The target was a putative flagella synthesis protein from Salinisphaera.

Target sequence: MNDPFAINLQQHHDALGEFMTLLETEQSLFTDAPVAVDALARLTERKAAQAKTLEQLDGQRRAILHERGYSTDRDGASQLAGALEQDALWQALLERIEAARMQNQINGLAIGTRLDHTNRTLSFLQRETGQTLYGPNGRTRAFGSNHSLRNGV

Starting minibinder: MEEYRKRLRKLIEIVQANPYDLDAYENFKKETNKLLDEVMEDGNFSEEEKDKLWDELAKQIKKVYKEGKKAVKEFLKILKKLAKKYYNQ

All structures and outcomes here were computed, with predicted complexes judged at their interface, and nothing was measured.

In round one, Leu82Gly, in the binder's third helix, ranked higher and was carried forward. Leucine had rested against the target's Phe30, Leu40, Thr44 and Ile111, and glycine only grazed that area. Losing hydrophobic contact hardly explains a gain. However, the binder's Asp21 and the backbone of its Leu22 formed new hydrogen bonds to the target's His117, so the binder may have settled differently.

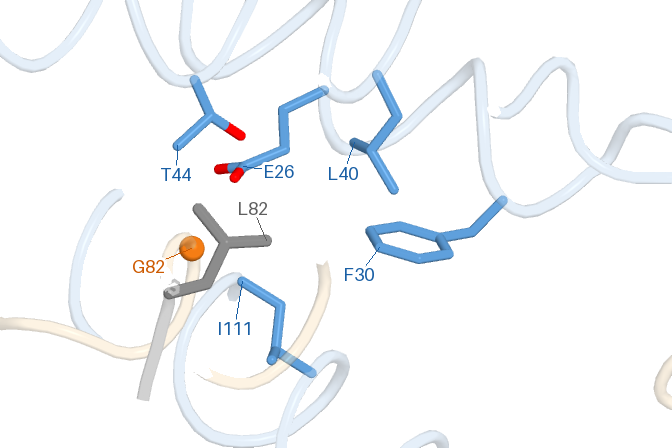
Leu82Gly near the target's Phe30, Leu40 and Ile111, with the old side chain gray, the new one orange and target residues blue. Only one of the repeated predictions is pictured each time, with dashes for its possible hydrogen bonds; the text goes by what most predictions agree on, which may be fewer bonds.

Round two tried Leu79Ser, a turn earlier on that helix, and it ranked lower than the best design so far. Leucine had lain against the target's Phe30, Ile111, Arg114 and Leu115. Serine kept only Phe30 and Leu115, and was probably too small and polar for this largely greasy patch.

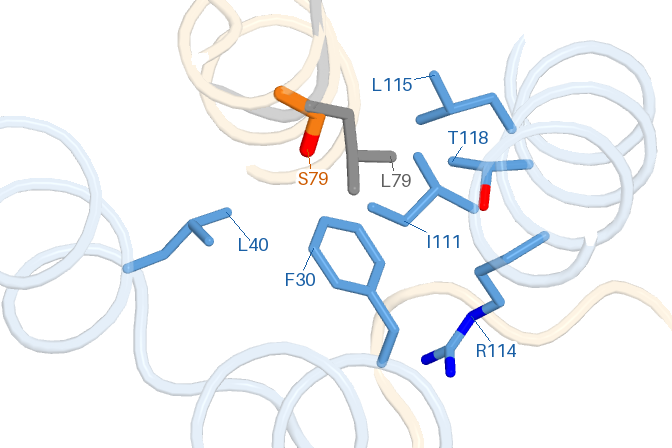
Leu79Ser with the target's Phe30, Ile111, Arg114 and Leu115.

Leu79Ile, in round three, also ranked lower. Isoleucine held on to the target's Leu115 and reached Thr118, but lost Phe30, Ile111 and Arg114. It is as hydrophobic as leucine but branches closer to the backbone, which suggests that shape mattered here too.

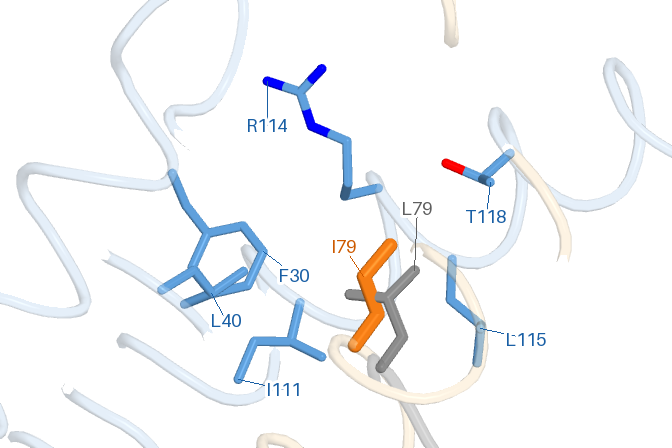
Leu79Ile with the target's Phe30, Leu115 and Thr118.

Round four brought Lys69Arg, midway along the third helix, and the ranking held level. Arginine gave up lysine's contacts with the target's Leu122 and Leu125 but kept Gln126 and the hydrogen bond to Thr129. Either long, positive side chain apparently served, and lysine stayed.

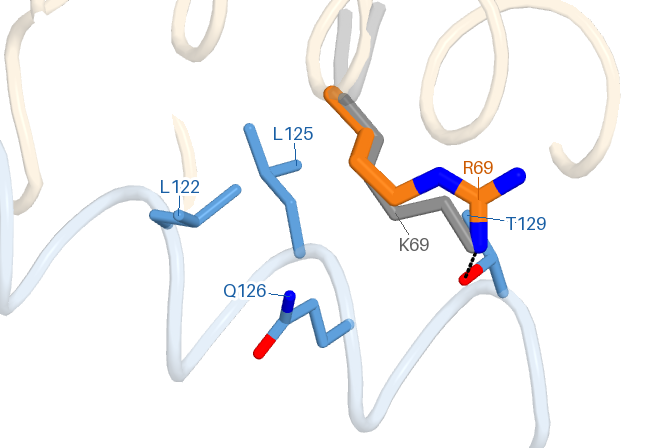
Lys69Arg with the target's Leu122, Leu125, Gln126 and Thr129.

In round five, Glu41Asp in the second helix and Lys66Arg in the third left the ranking about where it was. Glu41 had only brushed the target's Pro136, and the shorter aspartate made no lasting contact. Arginine leaned on the target's Thr129 just as lysine had. Neither mutation was kept.

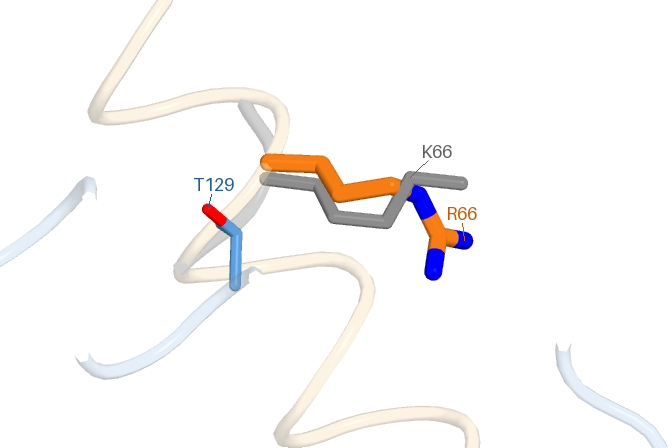
Lys66Arg beside the target's Thr129.

Round six paired Leu22Trp, in the second helix, with Lys62Ala, in the third, and made no real difference. Tryptophan kept the target's Arg120 and the backbone hydrogen bond to Thr121, but lost Phe124 and the bond to His117. Alanine traded a faint touch on the target's Thr129 for contact with Phe143. The pair was dropped.

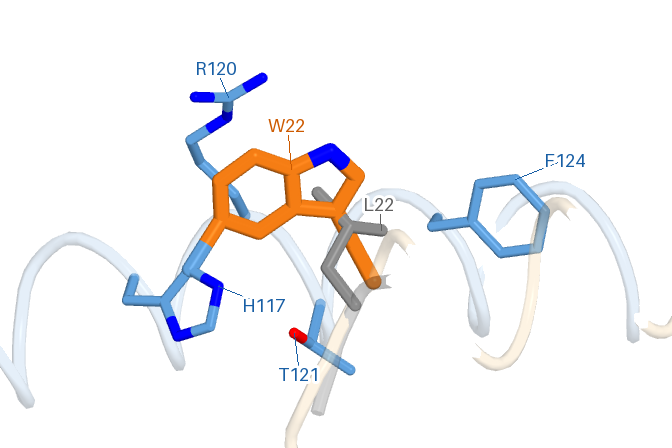
Leu22Trp with the target's His117, Arg120, Thr121 and Phe124.

Glu47Asp and Phe75Trp, both in the third helix, ranked lower in round seven. The binder's position 47 stayed clear of the target either way. Tryptophan added the target's Phe30 and Leu40 to phenylalanine's Val35, Val37 and Thr118, yet the binder's Pro19 and Tyr20 lost their hold on the target's Pro34 and Val37. The larger ring may have displaced its neighbours, though it was not tested alone.

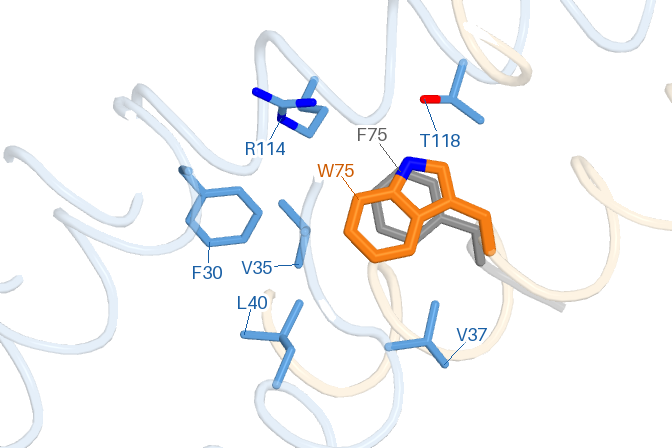
Phe75Trp with the target's Phe30, Val35, Val37, Leu40 and Thr118.

Round eight combined Leu22Trp, Leu79Ile and the third-helix mutation Asp55His, and the design ranked lower. Tryptophan again lost the bond to the target's His117, and position 55 remained marginal. Isoleucine again missed the target's Phe30 and Ile111. Since it had lowered the ranking by itself, it was the likeliest cause.

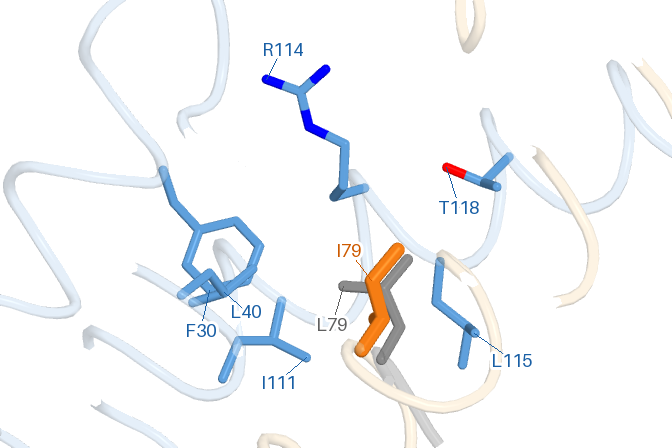
Leu79Ile with the target's Phe30, Ile111, Arg114 and Leu115.

The ranking hardly moved in round nine, with Asp51Thr and Val72Ile in the third helix. Position 51 only skimmed the target's tail before and after. Isoleucine kept valine's contact with the target's Leu122 and exchanged Leu125 for Thr118 and Thr121, seemingly an even trade between similar hydrophobic residues. Neither was retained.

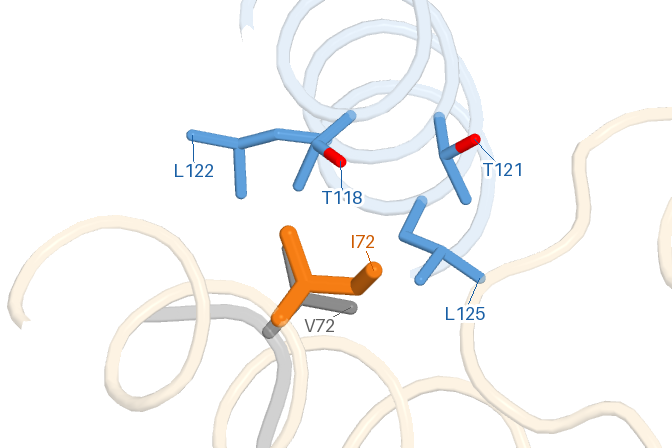
Val72Ile with the target's Thr118, Thr121, Leu122 and Leu125.

Round ten made the third-helix mutations Asp55Asn, Phe75Tyr and Tyr86Phe, which together ranked higher and were all carried forward. Asparagine lost aspartate's faint contacts. Tyr75 preserved the ring's contacts with the target's Val35, Val37 and Thr118 and added a hydrogen bond to Arg114, while Phe86 added the target's Ala48 to Lys47 and Ala51. A new bond without extra crowding is a plausible reason, but no mutation could be credited separately.

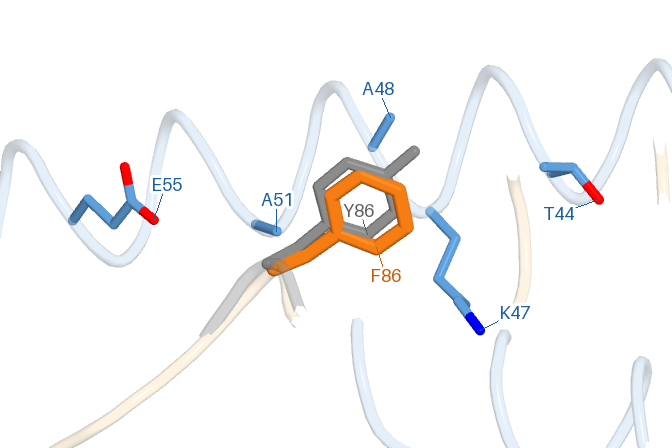
Tyr86Phe with the target's Lys47, Ala48 and Ala51.

In round eleven, Asp21Pro in the loop before the second helix, Leu22Ser beside it and Gln89Ile at the binder's C-terminus ranked about the same. Both hydrogen bonds to the target's His117 disappeared, as did the contact with Phe124, while the backbone bond to Thr121 survived. Isoleucine lost glutamine's bond to the target's Asp58 and contact with Ile97, and just brushed Gly108, Gly112 and Leu115. The His117 bonds thus seemed dispensable, though the set was not adopted.

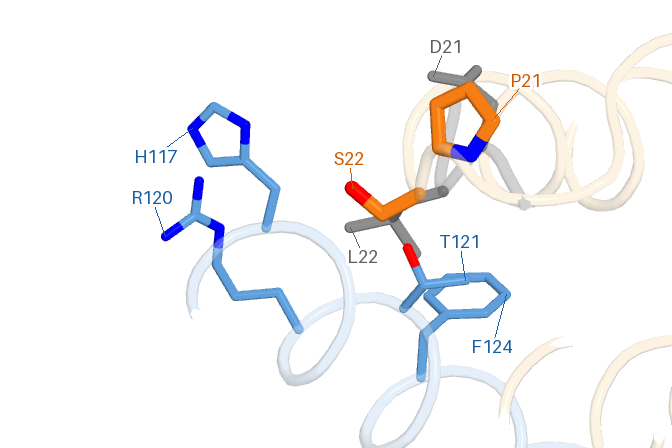
Leu22Ser and Asp21Pro with the target's His117, Thr121 and Phe124.

Round twelve put Lys29Leu in the second helix with Lys62Arg and Tyr75Ile in the third, and ranked far lower. Leucine could not keep lysine's salt bridge to the target's Glu128. Arginine lost a hydrogen bond to the backbone of the target's Thr129, and isoleucine lost Val35, Thr118 and the bond to Arg114. The binder also moved on the target. Removing several polar anchors at once probably hurt, but their shares could not be separated.

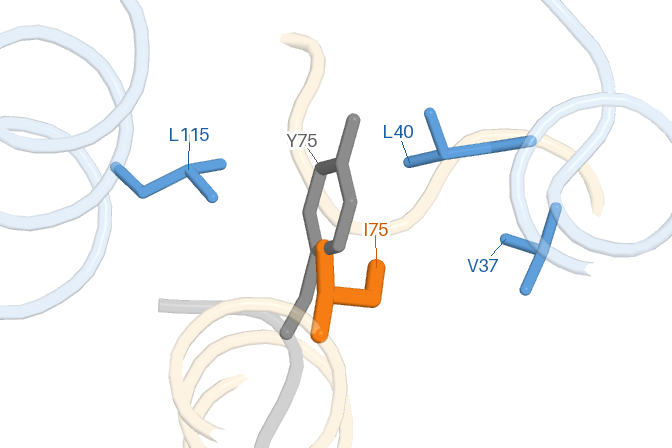
Tyr75Ile with the target's Val37, Leu40 and Leu115, the old binder overlaid on the new pose.

Leu36Lys in the second helix and Phe86Tyr in the third produced no clear change in round thirteen and were set aside. Position 36 made no stable contact in either form. Tyrosine kept the target's Ala51 and swapped Lys47 and Ala48 for Phe19, suggesting that either aromatic ring was acceptable there.

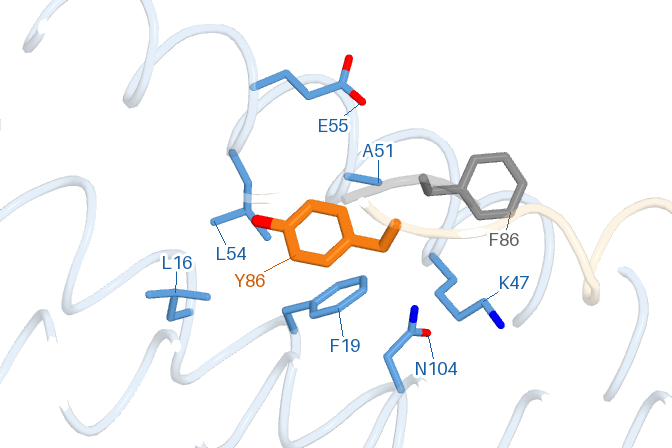
Phe86Tyr with the target's Phe19, Lys47 and Ala51.

With Tyr20Leu, in the binder's first loop, and Leu79Arg, round fourteen ranked far lower. Leu20 kept the backbone bond to the target's Thr121 but lost the ring's contacts with Pro34, Val35 and Val37. Arg79 touched the target's Leu40 and Leu115 but lost Phe30, Ile111 and Arg114, and the binder changed position. A positive charge on a hydrophobic patch near Arg114 was probably unwelcome, though either mutation could have contributed.

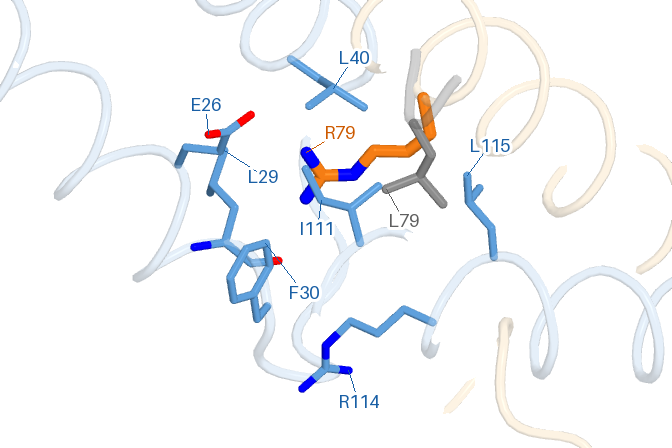
Leu79Arg with the target's Phe30, Leu40, Arg114 and Leu115.

Round fifteen introduced Gly82Tyr and Gln89Ile, ranked higher, and became the best design so far. Tyrosine filled the space glycine had left, lying against the target's Phe30, Leu40, Thr44 and Ile111. Unlike the original leucine, it also hydrogen-bonded to the target's Glu26. The binder shifted, and its Tyr75 gained a bond to the backbone of the target's Val35. Ile89 made the same light contacts as in the level round eleven, so tyrosine was the likelier contributor, although it was not added alone.

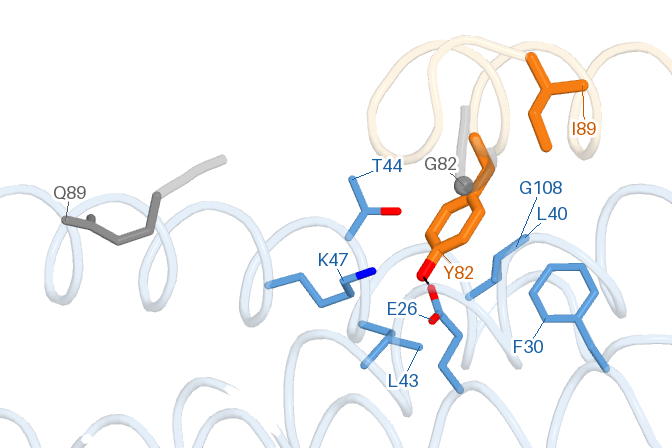
Gly82Tyr and Gln89Ile with the target's Glu26, Phe30, Leu40, Thr44 and Gly108.

Tyr82Asp, in round sixteen, ranked lower. Aspartate formed a salt bridge with the target's Lys47 and a hydrogen bond to Thr44, but it lost Phe30 and Leu40 and placed its negative charge near the target's Glu26. Repulsion and lost hydrophobic contact probably outweighed the new bonds, so tyrosine remained.

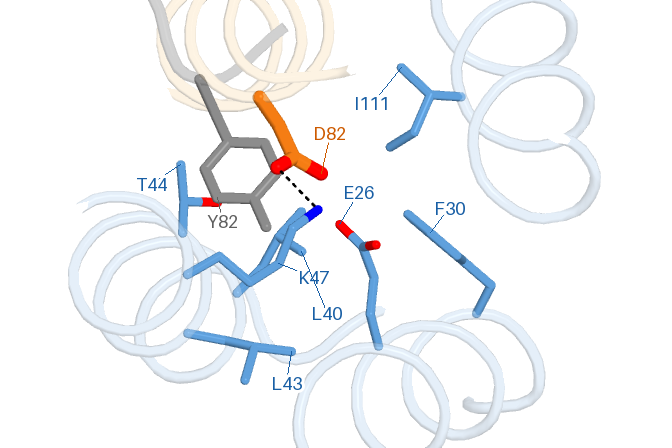
Tyr82Asp with the target's Glu26, Phe30, Leu40, Thr44 and Lys47.

In round seventeen, Asn55Val left the ranking essentially unchanged and was not kept. Asparagine had no lasting contact and valine only grazed the target's Val153, as might be expected at the fringe of an interface.

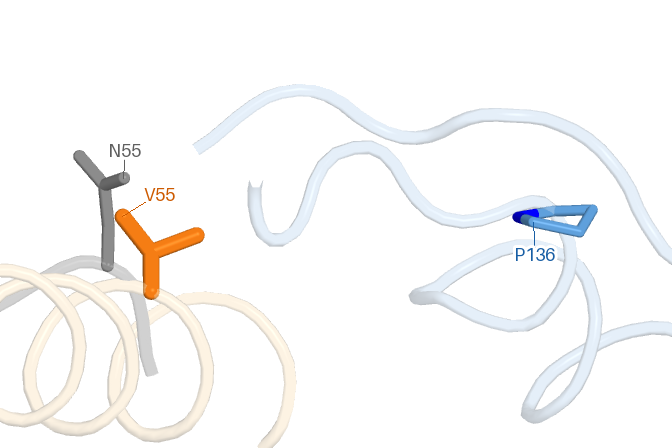
Asn55Val with the target's Pro136.

The best design overall came from round fifteen. It carried Asp55Asn, Phe75Tyr, Leu82Tyr, Tyr86Phe and Gln89Ile, ranked far higher than the start, and had a confidently predicted interface.

Final sequence: MEEYRKRLRKLIEIVQANPYDLDAYENFKKETNKLLDEVMEDGNFSEEEKDKLWNELAKQIKKVYKEGKKAVKEYLKILKKYAKKFYNI

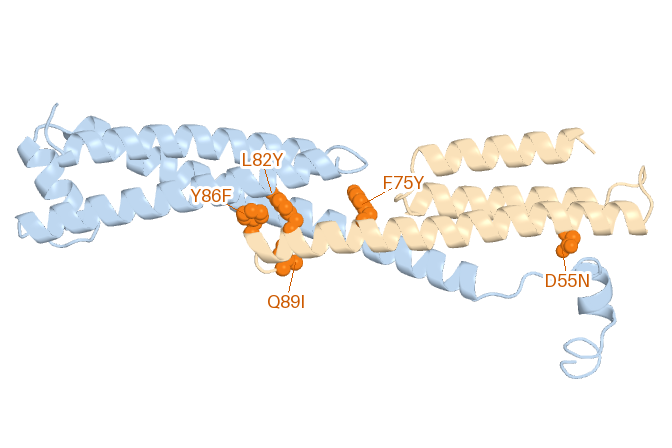
The final complex, with the target pale blue, the binder pale orange and side chains that differ from the start as orange spheres.

So what does this target want? The predictions favor a binder helix that covers the hydrophobic surface around the target's Phe30, Val35, Val37, Leu40 and Ile111 and bonds to its polar rim. On the binder, that means tyrosine at 82, reaching the target's Glu26, leucine at 79, and tyrosine at 75, reaching the target's Arg114, though that last choice was only tested alongside other mutations. The binder's Tyr87, never varied, also hydrogen-bonded to the target's Glu26, Lys47 and Asn104.

Further along, the models favor keeping the binder's Tyr20 against the target's Pro34, backbone bonds from positions 20 and 22 to the target's Thr121, and the binder's Lys29 paired with the target's Glu128. Lysine or arginine suited binder positions 66 and 69, valine or isoleucine 72, and either phenylalanine or tyrosine 86, while fringe positions such as 36, 41, 51 and 55 seemed to matter little.

The predictions argue against aspartate at 82, against serine, isoleucine and probably arginine at 79, and more tentatively against tryptophan or isoleucine at 75. They favor side chains matched in shape and charge to their site, since extra contacts alone did not reliably raise the ranking.